# Substitutions in a helical minibinder against a DUF2267 protein

The target was a DUF2267 domain-containing protein from Actinomycetota, possibly a single domain of it, and the binder was a 65-residue, two-helix minibinder. All structures and outcomes here were computed, and none was confirmed by experiment.

Target: MGVDPSVNTRLYPYLTSLGDKVVAACPGRTADVIAHAIRGALGLPSPDIADLSAAESIVHMIAEQFVIDVHGVTEEQFASLKNHFDEPQIVAMLFRMALTDGLGKLEKVA

Starting design: SNREIIKALKEFERNLENAKRLFENKIGRPSDDPDLFEEIDEFIEDAKEDLDEAREILEEEEEED

Here is the predicted structure of the unmutated complex.
Amino acid sequence: MGVDPSVNTRLYPYLTSLGDKVVAACPGRTADVIAHAIRGALGLPSPDIADLSAAESIVHMIAEQFVIDVHGVTEEQFASLKNHFDEPQIVAMLFRMALTDGLGKLEKVA
Amino acid sequence: SNREIIKALKEFERNLENAKRLFENKIGRPSDDPDLFEEIDEFIEDAKEDLDEAREILEEEEEED
Repeated sequence: MGVDPSVNTRLYPYLTSLGDKVVAACPGRTADVIAHAIRGALGLPSPDIADLSAAESIVHMIAEQFVIDVHGVTEEQFASLKNHFDEPQIVAMLFRMALTDGLGKLEKVA
Repeated sequence: SNREIIKALKEFERNLENAKRLFENKIGRPSDDPDLFEEIDEFIEDAKEDLDEAREILEEEEEED
């Protein structure tokens, strides 16, 4: 949200509220893994992450696919995700991907 | 411009729907947690309300100039 501080100030509560709805539900550091994948793909500053676990690597791969084309997420990718996370966690991570992608794209035009 | 931001907000709403459809298509119905789909719909509705309100602020700003 970097073009006009007054626009950012007025929109900030709504955009923060969206982020807060999902952050507490994402397990471990998966929110940072998602931000690394998606913000990195958008060319935005992203958190550094290292030493991805098998579970985190699957999340990263799906997040990369999400920002490119969500329809390209394969059955095998999703089955791998289900091996590591339960359904509420998966929902939280998918919506975190959607929010991260949408907020990042807003940042680029704002 | 506010026009570009407003367009991005509309695409954001579609992005939320795409996340929902990905989950539904891969998990299917019924799931092990039937209340989960209700939570998904509530989240999307709440998020759309926030995005709509942000868009209205920007549209009002353009009209007041």

The binder's first helix laid F12, A19, L22 and F23 along a largely hydrophobic surface that included target F66, V91, L94, F95 and L99. Its second helix ran from target V91 and F95 toward Y14 and R10. Binder K26, D50 and E61 formed salt bridges with target E75, K21 and R10, respectively.

## 1. A8M/D50Y

This mutant was predicted to diminish binding relative to the starting design. Binder M8 reached beyond target L106 to K105 and V109. Y50 still lay against target Y14 and L18, but lacked the aspartate's hydrogen bond to S17 and salt bridge with K21, a loss that may have outweighed the added packing.

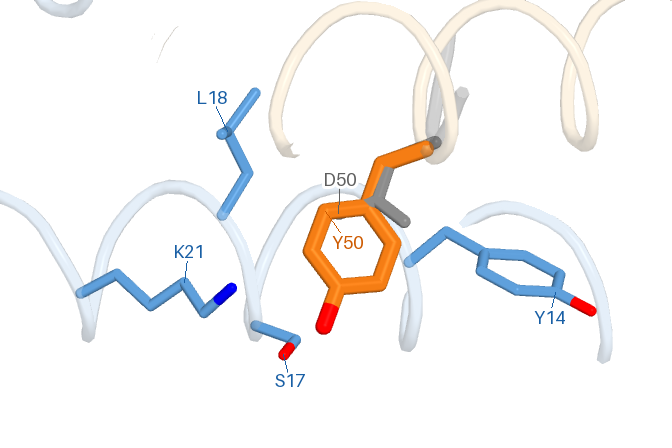
D50Y near target Y14, S17, L18 and K21, with the old side chain gray, the new one orange and target residues blue. Dashes in these pictures mark polar contacts in a single prediction; only those that persist from model to model count as bonds in the text.

## 2. I44W/I57V

Predicted binding stayed about the same. In the second helix, the larger W44 added target L94 to its contact with F95, while the shorter V57 kept R10 but let go of Y14. Binder A19 also lost target F95, so gains and losses may have cancelled.

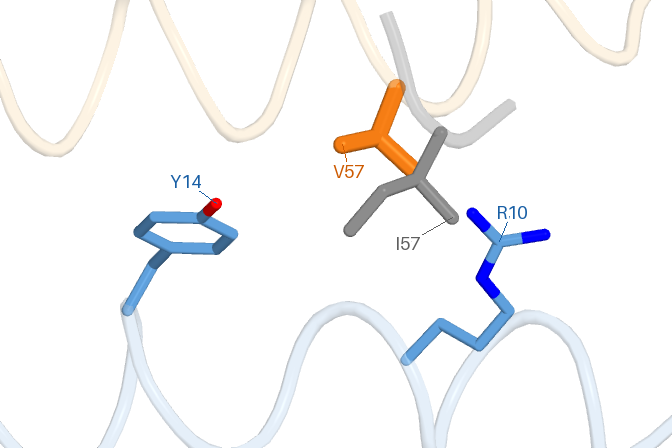
I57V beside target R10 and Y14.

## 3. A47L/E61R

Together these substitutions were predicted to diminish binding. Binder A47 had grazed target L18, yet the bigger leucine found no lasting partner. Reversing the charge at position 61 traded a salt bridge with target R10 for one with D4, on a loop, possibly a poorer anchor.

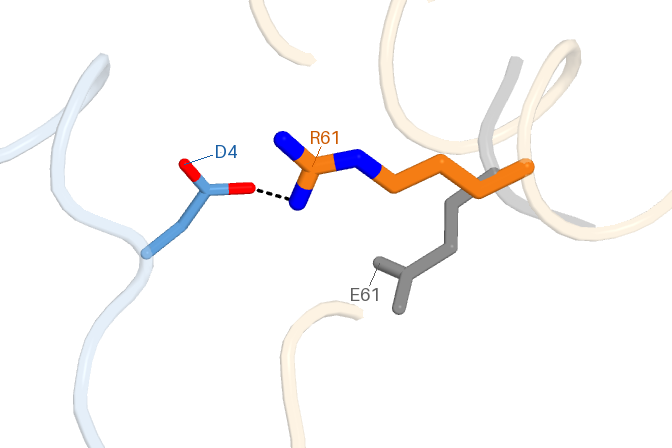
E61R and target D4, with the old binder overlaid on the new pose.

## 4. F12R/F23N

A large drop in binding was predicted. In the first helix, F12 had rested against target L99, G102 and L103, and F23 against E87, I90, V91 and L94. The mutant could not be placed reliably, so its contacts were unknown. Charged and polar groups probably suited these mostly nonpolar patches poorly.

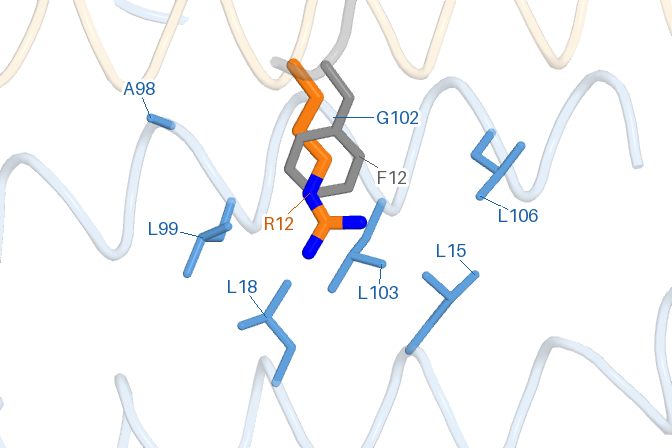
F12R among target L15, L18, A98, L99, G102, L103 and L106.

## 5. L9Y/E53D

Predicted binding diminished with this pair. Binder Y9 touched target L106, as the leucine had. In the second helix, E53 had both leaned on and hydrogen-bonded to target Y14, whereas D53 made no persistent contact. Aspartate, one methylene shorter, may have lacked the reach.

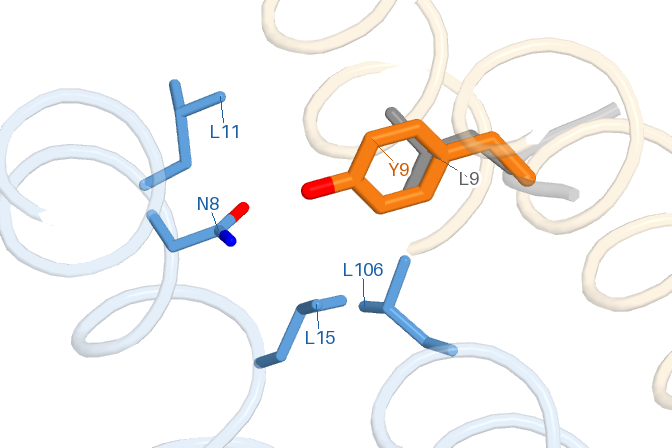
L9Y near target N8, L11, L15 and L106.

## 6. A19E/K20R

This mutant was predicted to diminish binding sharply. Binder A19 had nestled against target F66, L94 and F95. Glutamate hydrogen-bonded to the F95 backbone but lost F66, and binder N15 and N18 also lost packing. R20 gave up only a faint contact with target F95, so crowding a charge into a hydrophobic site seemed the likelier cause.

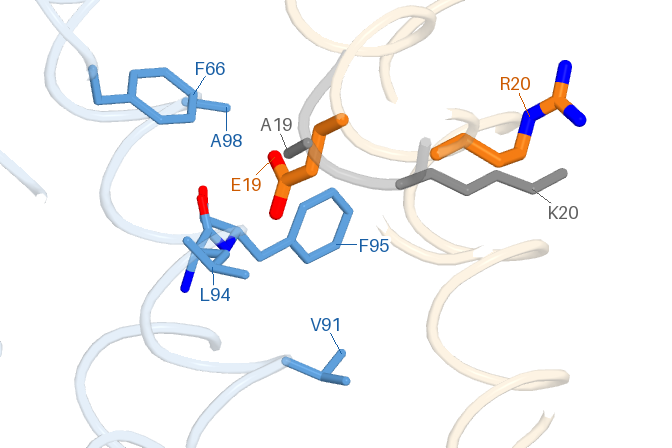
A19E/K20R with target F66, V91, L94, F95 and A98.

## 7. N15S/K26Y

The pair was predicted to boost binding. Binder S15 kept target A98 and the hydrogen bond to D101 while adding F66. Y26, late in the first helix, surrendered the salt bridge with target E75 but lay against T74, E75 and F78 and hydrogen-bonded to the V73 backbone. A closer fit at either site could explain the gain. Both substitutions were carried forward in the best design so far.

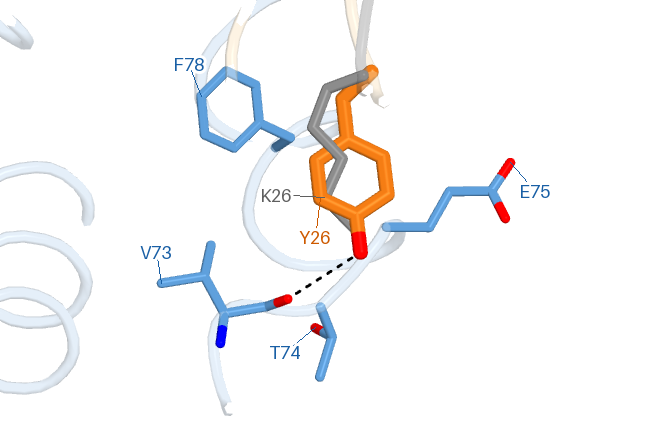
K26Y beside target V73, T74, E75 and F78.

## 8. E11Q/L36R

Against the new best design so far, binding was predicted to diminish. Binder position 11 only brushed target K105, before and after. In the second helix, R36 exchanged hydrophobic contact with target V91 for a salt bridge with E87, and binder L22 and Y26 lost some packing. The new charge pair apparently did not compensate.

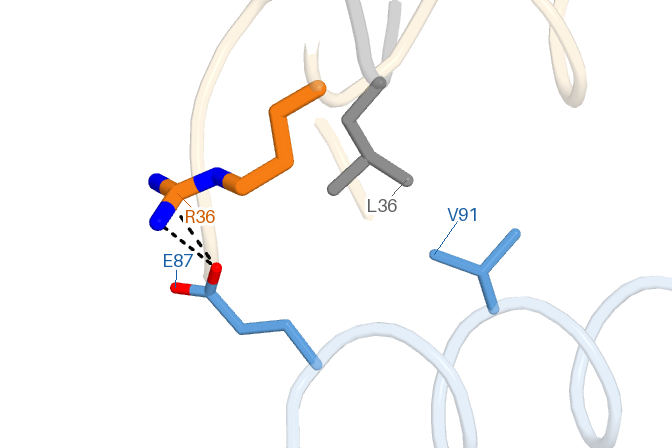
L36R near target E87 and V91.

## 9. L16N/F23H

Here predicted binding fell steeply. Binder L16 had lightly touched target F95, A98 and L99, and asparagine no longer reached L99. H23 kept target V91 and hydrogen-bonded to E87, but lost I90 and L94. As in mutant 4, a more polar replacement for F23 accompanied a large loss, though neither mutant isolated it.

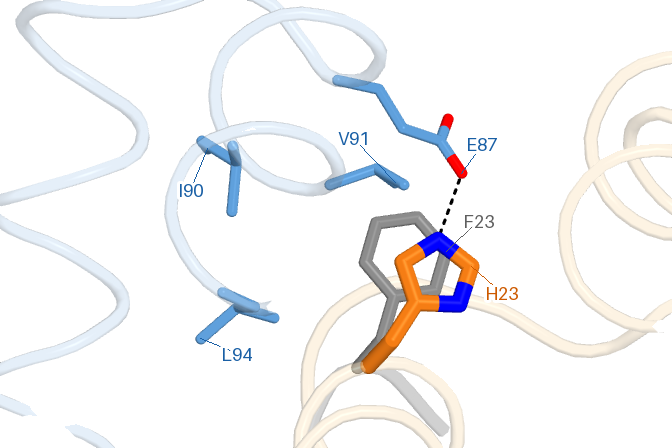
F23H with target E87, I90, V91 and L94.

## 10. S1K/D46Q

These substitutions were predicted to diminish binding. Binder K1 lost the serine's marginal contact with target V109, and position 46 remained at the fringe of target K21. The contacts did not clearly explain the result, although both substitutions made the binder less negative.

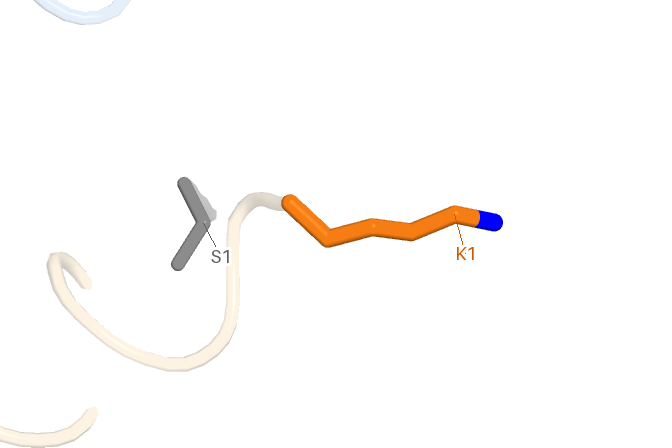
S1K, with no target residue close enough to be drawn.

## 11. L36M/A54M

Little change in binding was predicted. Binder M36 shifted from target V91 to E87 and P88. Farther along the second helix, M54 settled against target L11, Y14 and L15, where alanine had hardly reached. The new hydrophobic contacts may only have offset the loss of V91.

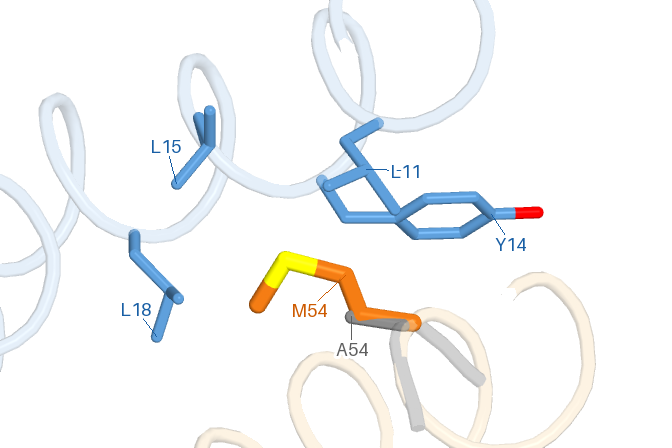
A54M among target L11, Y14, L15 and L18.

## 12. E4D/E64A

This mutant left predicted binding essentially unchanged. Binder D4 retained the glutamate's contact with target V109, and position 64 stayed clear of the target in both forms. These sites near the binder's ends seemed tolerant of shorter side chains.

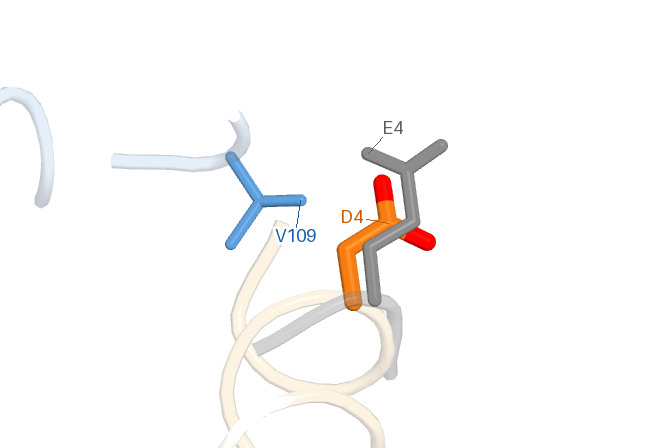
E4D beside target V109.

## 13. D50S/E61F

Binding was predicted to diminish. Binder F61 lay against target R10, whereas E61 in the best design so far only skimmed V7. S50 kept target L18 but lost the links to S17 and K21. Neither a small serine nor the earlier bulky tyrosine reproduced the carboxylate's interactions.

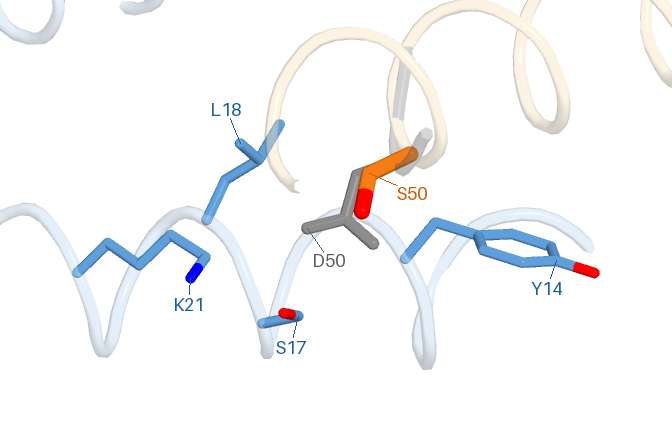
D50S near target Y14, S17, L18 and K21.

## 14. I40M/E61F

Predicted binding held roughly level. Binder M40 kept target V91 but lost F95, and F61 contacted V7 and R10. Because E61F was tolerated here, D50S became the likelier source of the previous mutant's decline.

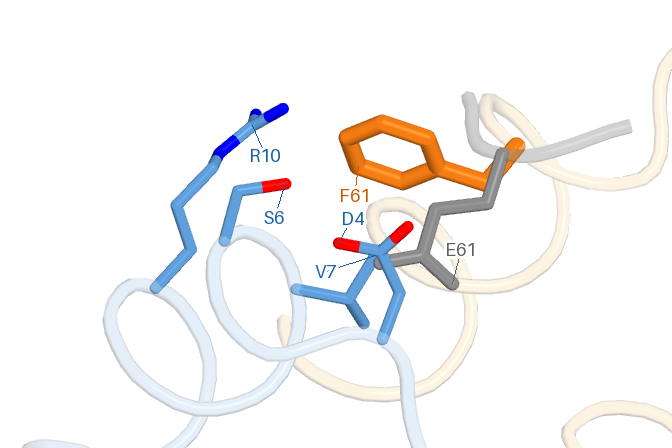
E61F with target D4, S6, V7 and R10.

## 15. E11Q/I27V

This combination was predicted to boost binding. Binder Q11 remained peripheral to target K105. V27 kept target F78, K82 and E87 and added I90, while neighboring Y26 gained packing against V73. The smaller valine may have let this end of the first helix sit closer, though its share was not isolated. Both substitutions joined the best design so far, and the gain pointed to L36R as the likelier liability in mutant 8.

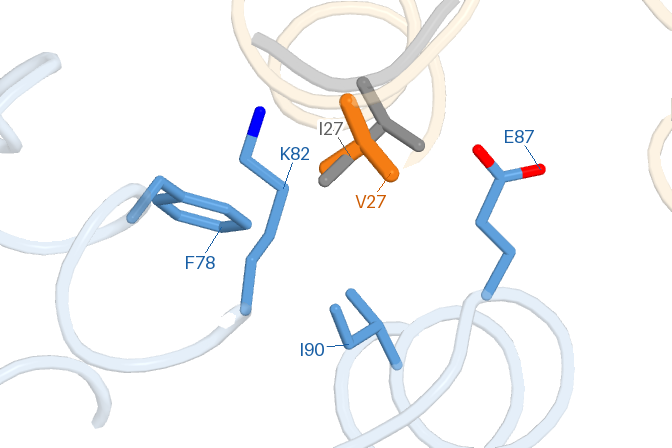
I27V among target F78, K82, E87 and I90.

## 16. D46N/D50K

The mutant was predicted to diminish binding. In the best design so far, binder D46 and D50 both formed salt bridges with target K21. N46 and K50 lost these, along with the hydrogen bond to S17, and only grazed target Y14 and L11, respectively. Removing both acids and introducing a positive charge probably loosened this stretch of the second helix.

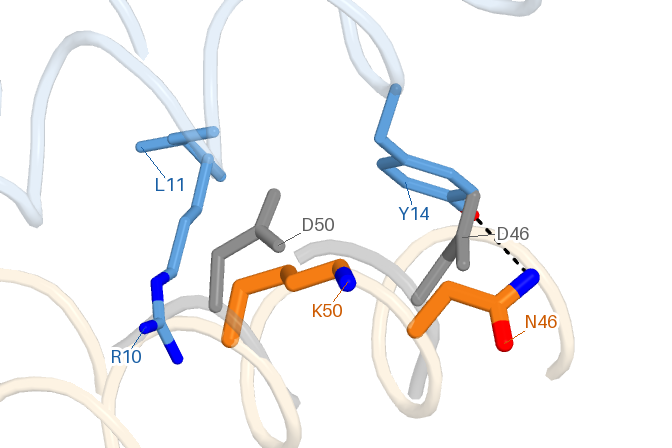
D46N/D50K with target R10, L11 and Y14, the old binder overlaid on the new pose.

## The final design

The best design overall was mutant 15, carrying E11Q/N15S/K26Y/I27V. It had a confidently modelled interface and was predicted to bind far more strongly than the starting design.

Final sequence: SNREIIKALKQFERSLENAKRLFENYVGRPSDDPDLFEEIDEFIEDAKEDLDEAREILEEEEEED

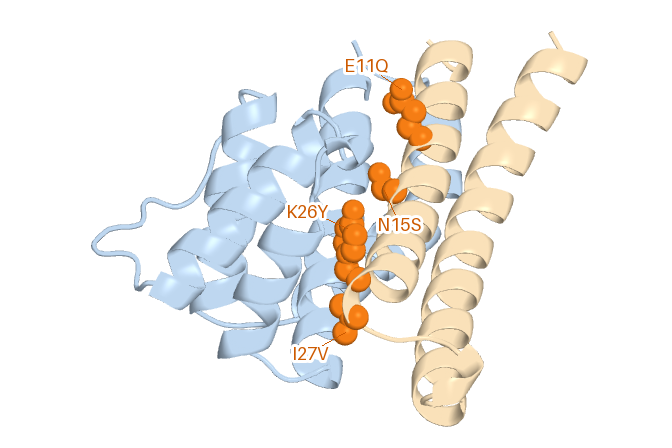
The final complex, with the target pale blue, the binder pale orange and side chains that differ from the start as orange spheres.

## What this target wants from a binder

The predictions favored a hydrophobic face on the first helix: aromatic F12 against target L99 and L103, small A19 against F66, L94 and F95, and L22 and F23 covering the surface from V70 to L94. Around that core they favored a small hydrogen-bonding S15 at target D101, an aromatic Y26 able to bond to the V73 backbone, and a compact V27 near I90. Substitutions came in pairs, so these individual preferences remained inferences.

On the second helix, the predictions favored acidic D50, supported by D46, facing target K21, with E53 long enough to reach Y14 and nonpolar residues at 36 and 40 near V91. Added bulk at binder 44 or 54 brought no net gain in the pairs tried.

The main things to avoid were charged or polar replacements at binder 12, 19 and 23, which featured in the largest predicted losses, and removal of the acid at 50. New salt bridges from binder 36 or 61 did not rescue their mutants.